# Tuning a nanobody against UPF0201 protein TCELL_0077

The starting design is a 123-residue nanobody that rests all three CDR loops on a surface made mostly of β-strands. Its target is UPF0201 protein TCELL_0077 from Desulfurococcaceae. All structures and binding effects here are computed, not measured.

Target sequence: MPRVTVEAEVRPTESVEKVKRAVQNFFAGDLLVLEVREGWFIVRGVSDSIESLRALRDRARAEGIEPALRSYLVKNRRGNTTSLMLHKQAAYVGRISLIDTPKESPLGPITITIEGDDLDQSIDYLTSS

Starting nanobody: QVQLQESGGGLVQAGGSLRLSCTASGRTSGTYVMGWFRQAPGKDREFVAAIRSIFDSTDNAGSVKGRFTISRDNAKNTVYLQMNSLKPEDTAVYYCAASRSLFTGVRELYEYWGQGTQVTVSS

Here is the predicted structure of the unmutated complex.
Amino acid sequence: MPRVTVEAEVRPTESVEKVKRAVQNFFAGDLLVLEVREGWFIVRGVSDSIESLRALRDRARAEGIEPALRSYLVKNRRGNTTSLMLHKQAAYVGRISLIDTPKESPLGPITITIEGDDLDQSIDYLTSS
Amino acid sequence: QVQLQESGGGLVQAGGSLRLSCTASGRTSGTYVMGWFRQAPGKDREFVAAIRSIFDSTDNAGSVKGRFTISRDNAKNTVYLQMNSLKPEDTAVYYCAASRSLFTGVRELYEYWGQGTQVTVSS
Repeated sequence: MPRVTVEAEVRPTESVEKVKRAVQNFFAGDLLVLEVREGWFIVRGVSDSIESLRALRDRARAEGIEPALRSYLVKNRRGNTTSLMLHKQAAYVGRISLIDTPKESPLGPITITIEGDDLDQSIDYLTSS
Repeated sequence: QVQLQESGGGLVQAGGSLRLSCTASGRTSGTYVMGWFRQAPGKDREFVAAIRSIFDSTDNAGSVKGRFTISRDNAKNTVYLQMNSLKPEDTAVYYCAASRSLFTGVRELYEYWGQGTQVTVSS
């Protein structure tokens, strides 16, 4: 079974609820909000089902980017783990913007990590037409 | 369940270089960041540098940017901190740490810690 982990930071100038919404546009599951120091939070979710990312799959289909998403996930593969970073502001409006470095999202990315022995099946799920 | 062992500390003259190593053992699944903190006498531990096991990304504290480089050897489960152009202000105990969070700069998110290695930079 795959482990899906999502994480995003909430900077002091951001709304926790808006960052949670941006994450929830692509991740179905319970979210924890952890205060890491005064005014700074992280939003973290974990699921043992790739179906927690159904909205990501559906949006990739709607945007016609399945081949690009597949190439991205394959490129980022390290053993039984792959990951993606989403531009946080784009995610808030429900759009996929894959980034390669955290700095491309000015207030940090939404990072999704997928781990498991069946990683190829998870990549196929996310990138199927 | 993760054990961290530092090595490579010592005494060096200002302007010199040292390379610290940290080897991880045990169950590392779900632990995606390794990094370095340091503690000078009378001060709190402060962030130095971190590297993520996913993406080719690193973070450095501003005070060491351009002088310190963090790198990783995945085959050896080892993270290195190359410290160049050392200054007396870099004198501290250097701690390796590992985290399940991808947010690198917050000491409280690091769950696993080494015992530390002393770095002393003489003027």

Numbering runs sequentially along each chain, without an antibody scheme. In CDR1, Ser29 and Tyr32 hydrogen-bond to target Glu115. In CDR2, Phe55 lies against target Ser83, Met85 and Thr111. CDR3 forms backbone hydrogen bonds with target Glu7 and Arg44 and covers the target's hydrophobic Val36 and Ile42. Each trial mutates the incumbent, the best design so far, and only improvements carry forward.

## The CDR2 salt bridge and the middle of CDR3

Trial 1 is D56N, removing the charge that pairs binder Asp56 with target Arg78. The predicted result is no net effect on binding. Asn56 only grazes Arg78, so the salt bridge probably contributes little.

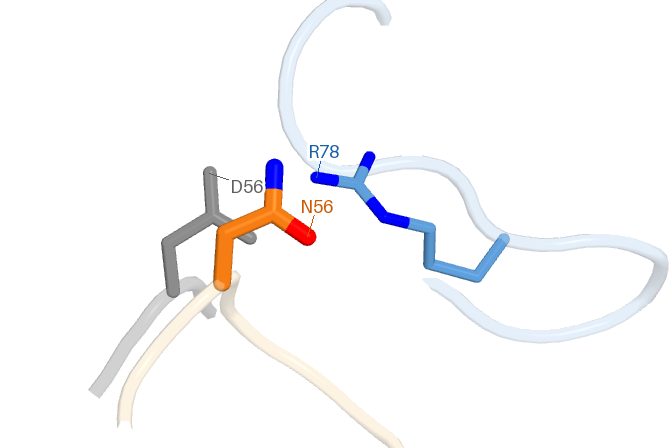
D56N beside target Arg78, with the old side chain gray, the new one orange and target residues blue. Here and below, any dashes link polar atoms that lie close in one sampled model; the text follows the consensus of the predictions, so the two can differ.

Trial 2, L102F, enlarges a CDR3 leucine that touches target Thr111 and has a backbone hydrogen bond with Glu7. Predicted affinity increases, making this the incumbent. Phe102 keeps both contacts and reaches target Thr113, so the ring may help by covering more of the sheet.

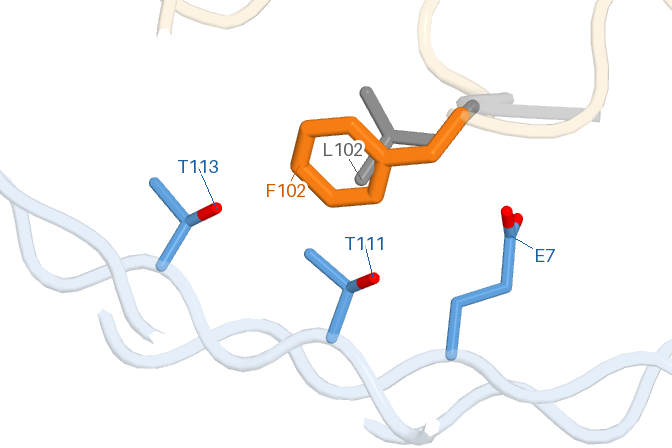
L102F with target Glu7, Thr111 and Thr113.

Trial 3, S101P, replaces the neighboring serine, which hydrogen-bonds to target Glu7. The mutation is predicted to weaken binding. No reliable bound structure emerges to explain why, though proline lacks a backbone NH and could distort a loop that binds through its backbone.

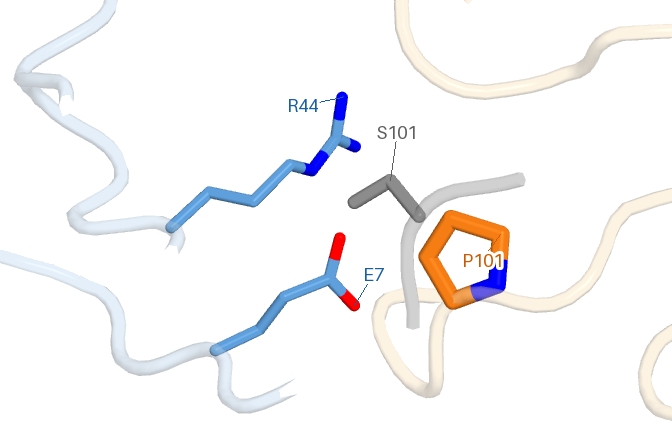
S101P with target Glu7 and Arg44.

Trial 4, S101F, gives up the same serine's bond to Glu7. This seems to help modelled binding greatly, and the design becomes the incumbent. Phe101 nestles against target Glu7, Leu34, Ile42 and Arg44. Burying hydrophobic side chains and the carbon stems of charged ones likely outweighs the lost hydrogen bonds, including that from binder Ser29 to target Glu115.

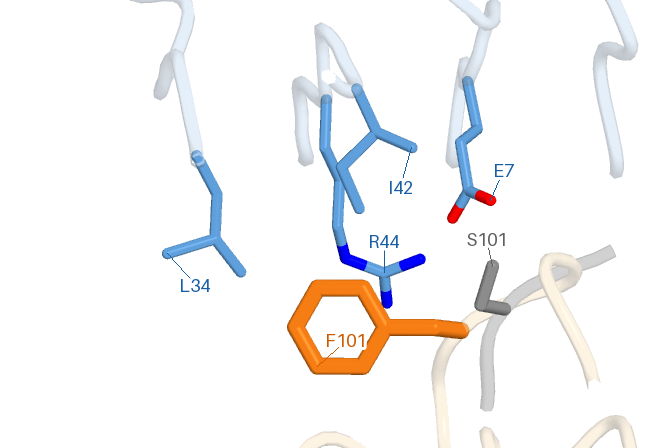
S101F with target Glu7, Leu34, Ile42 and Arg44.

Trial 5, R100T, shortens a CDR3 residue that has a backbone hydrogen bond with target Arg44. In short, no change in binding is expected. Thr100 preserves the bond, suggesting that the backbone matters more here than the side chain.

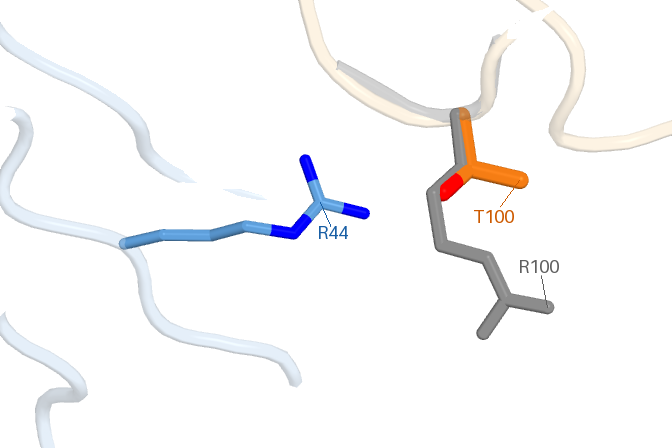
R100T beside target Arg44.

Trial 6, F102N, puts a small amide where the binder's ring meets target Glu7, Thr111 and Thr113. A large predicted impairment follows. Asn102 keeps the backbone bond and Thr111 but loses the other packing, while binder Phe55 shifts off target Ser83, Leu84 and Met85. Position 102 apparently needs nonpolar bulk.

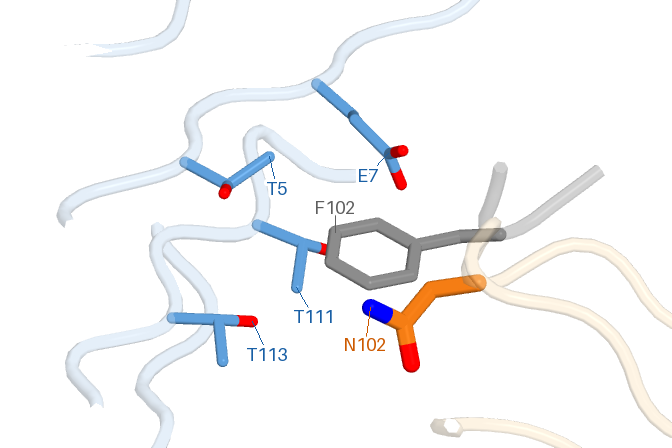
F102N with target Thr5, Glu7, Thr111 and Thr113.

## Around the target's Leu34, Val36 and Arg78

Trial 7 combines G30W and F101L. Gly30 in CDR1 has a backbone hydrogen bond with target Glu115, and Phe101 covers the target patch around Leu34 and Ile42. Computed affinity falls far below the incumbent's. The binder cannot be placed with confidence. Tryptophan might crowd CDR1, or leucine might fill the patch poorly, but the trial cannot separate them.

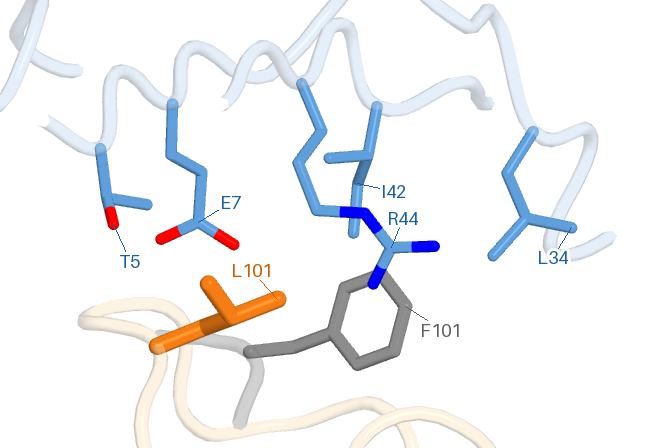
F101L with target Thr5, Glu7, Leu34, Ile42 and Arg44.

Trial 8, D56E, lengthens the CDR2 acid paired with target Arg78. It leaves predicted binding essentially unchanged. Glu56 retains the charge but hardly meets Arg78, again suggesting a dispensable salt bridge.

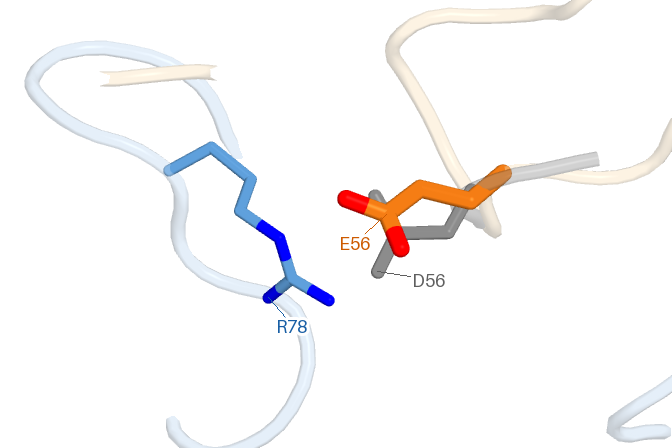
D56E beside target Arg78.

Trial 9, L109W, enlarges a CDR3 leucine resting on target Val36. This seems to hurt modelled binding badly. Trp109 touches target Leu34 and Ile42 as well as Val36, so the contacts don't explain the loss. Crowding near binder Phe101, which uses the same patch, is one possibility.

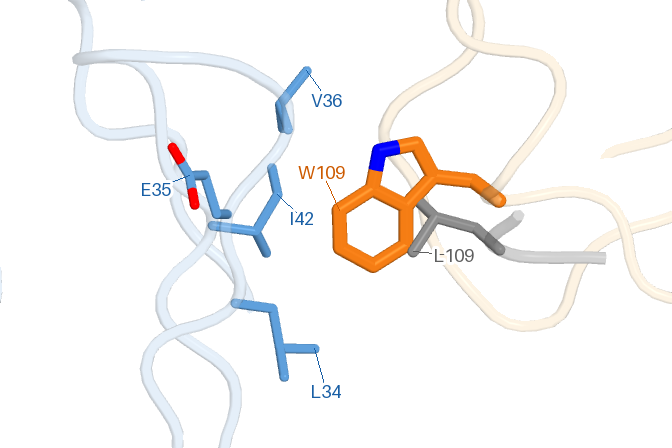
L109W with target Leu34, Glu35, Val36 and Ile42.

Trial 10, F103S, removes the CDR3 ring lying against target Glu9, Val36, Trp40 and Ile42. The prediction, briefly, is worse binding. Ser103 keeps the backbone bond with target Glu7 and adds a hydrogen bond to Glu9, but loses Val36, Trp40 and Ile42. A polar bond that competes with water probably cannot repay that hydrophobic packing.

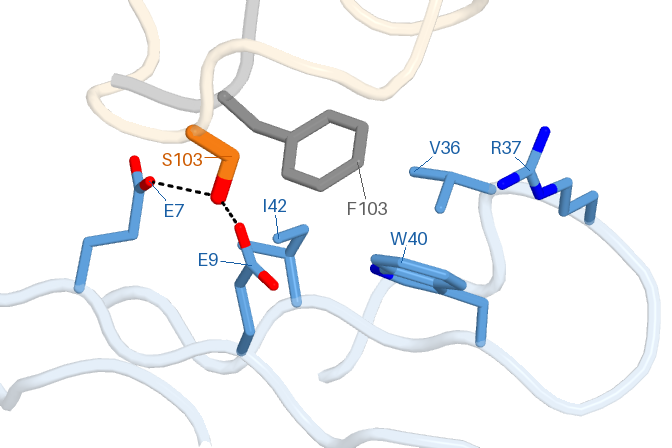
F103S with target Glu7, Glu9, Val36, Arg37, Trp40 and Ile42.

## The target's Glu115 region and the CDR3 rings

Trial 11 pairs T31I with F102L. Thr31 in CDR1 has no lasting target contact, while Phe102 touches target Glu7, Thr111 and Thr113. The predicted result is enhanced binding, and both mutations enter the incumbent.

Ile31 also makes no steady contact, and the restored Leu102 lets go of Thr113. However, binder Ser29 now hydrogen-bonds to target Arg3 and Glu115, and binder Tyr32 leans on Glu115. CDR1 may be better seated, though neither mutation can take sole credit. Phenylalanine's earlier advantage at 102 came beside Ser101 and may not hold beside Phe101.

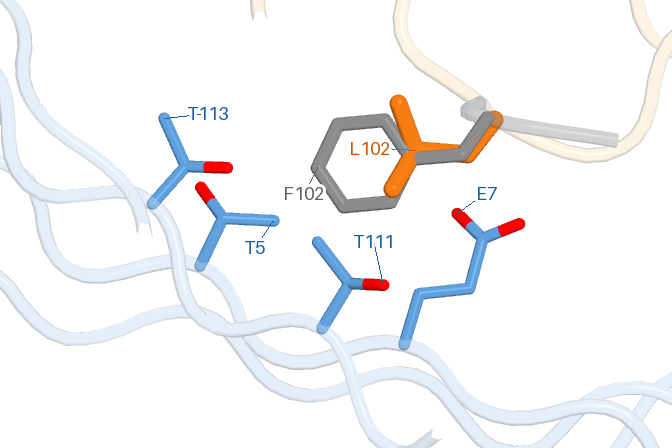
F102L with target Thr5, Glu7, Thr111 and Thr113.

Trial 12, Y32P, replaces the CDR1 tyrosine that lies against target Thr113 and Glu115 and hydrogen-bonds to the latter. Predicted affinity is roughly maintained, so the incumbent stays. Pro32 has no persistent target contact, and binder Ser29 and Arg100 lose hydrogen bonds to the target. The contacts don't explain this tolerance, which cautions against overvaluing the CDR1 gains in trial 11.

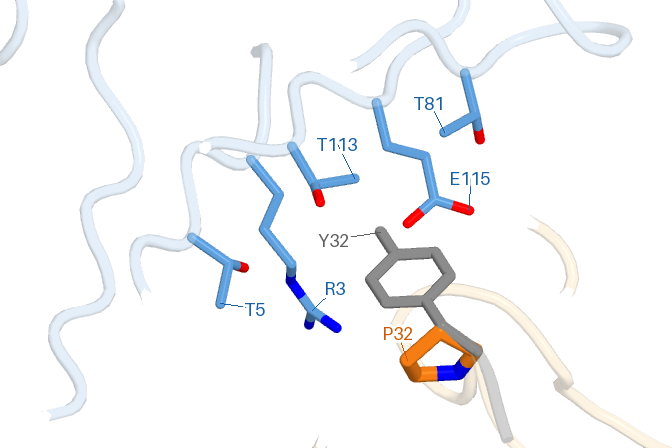
Y32P with target Arg3, Thr5, Thr81, Thr113 and Glu115.

Trial 13, F101H, changes the binder ring covering target Leu34, Ile42 and Arg44. It sharply weakens predicted binding. His101 hydrogen-bonds to target Glu7 and still meets Arg44, but loses Leu34 and Ile42. Like the original serine, it offers polarity where hydrophobic coverage appears more valuable.

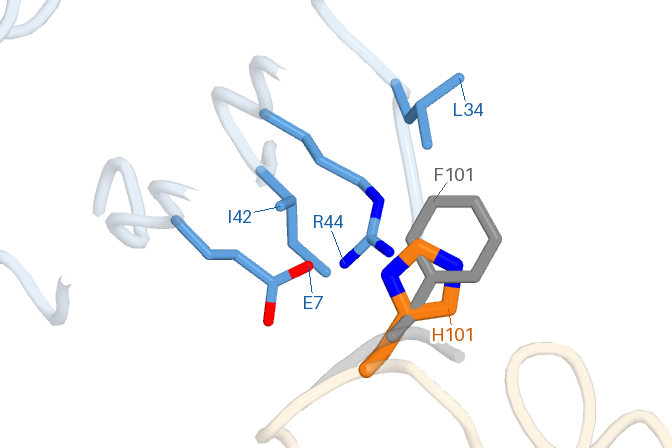
F101H with target Glu7, Leu34, Ile42 and Arg44.

Trial 14 combines G30R in CDR1 with S53I in CDR2. Gly30 and Ser53 have backbone hydrogen bonds with target Glu115 and Arg78, respectively. The pair seems to hurt computed binding severely.

Ile53 keeps its bond. Arg30 forms a salt bridge with Glu115 but sits near the target's positive Arg3, while binder Tyr32 loses Glu115 and binder Arg72 approaches target Arg78. Charge repulsion or the loss of glycine's flexibility could be responsible, but Ile53 cannot be ruled out.

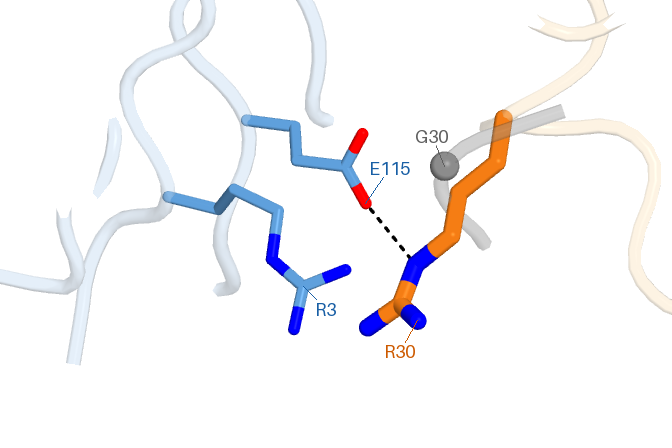
G30R with target Arg3 and Glu115.

Trial 15, F103Y, adds a hydroxyl to the binder ring touching target Glu9, Val36, Arg37, Trp40 and Ile42. The upshot is no expected change in binding, so Phe103 stays. Tyr103 retains Glu9, Val36 and Ile42, loses Trp40 and hydrogen-bonds to Arg37. The shared aromatic ring likely does most of the work.

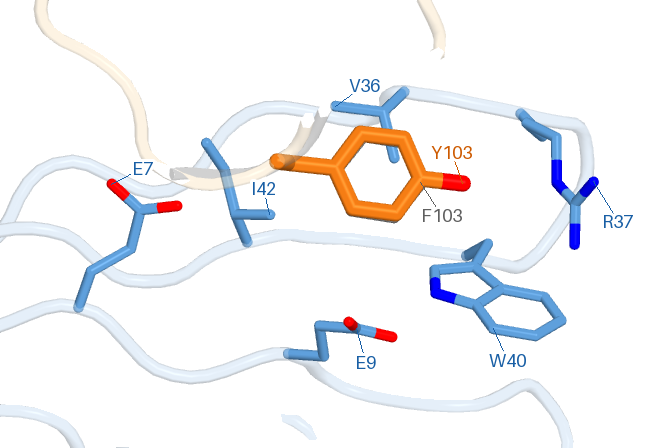
F103Y with target Glu7, Glu9, Val36, Arg37, Trp40 and Ile42.

## The whole interface

The best design comes from trial 11 and differs from the start by T31I and S101F, with position 102 back at leucine. It is predicted to bind far better than the start, through a confidently modelled interface.

Final nanobody: QVQLQESGGGLVQAGGSLRLSCTASGRTSGIYVMGWFRQAPGKDREFVAAIRSIFDSTDNAGSVKGRFTISRDNAKNTVYLQMNSLKPEDTAVYYCAASRFLFTGVRELYEYWGQGTQVTVSS

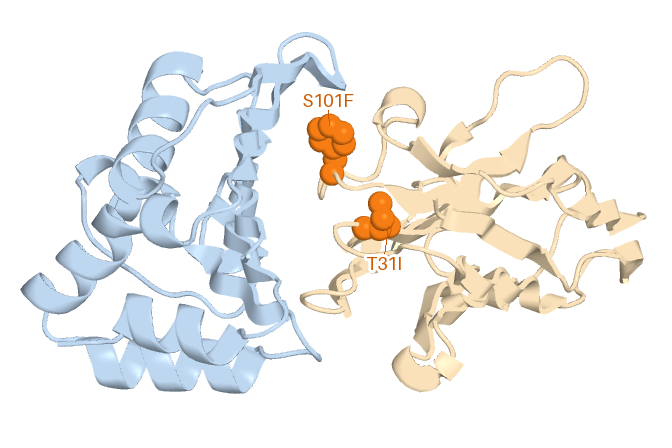
The final complex, with the target pale blue, the binder pale orange and side chains that differ from the start as orange spheres.

The predictions favor a hydrophobic CDR3 stretch held by backbone hydrogen bonds to target Glu7 and Arg44. Binder position 101 does best with phenylalanine over target Leu34 and Ile42. Position 102 suits leucine or phenylalanine against target Thr111, and 103 suits phenylalanine or tyrosine over target Val36 and Ile42. Binder positions 32, 56 and 100 tolerate the substitutions tried, while Phe55 and Val106 make contacts whose importance is untested.

The predictions disfavor proline or histidine at 101, small polar residues across 101 to 103, and tryptophan in place of Leu109. Keeping Gly30 is prudent, although its bulky replacements appear only in paired mutations. Above all, they argue against trading CDR3's hydrophobic packing for an extra hydrogen bond.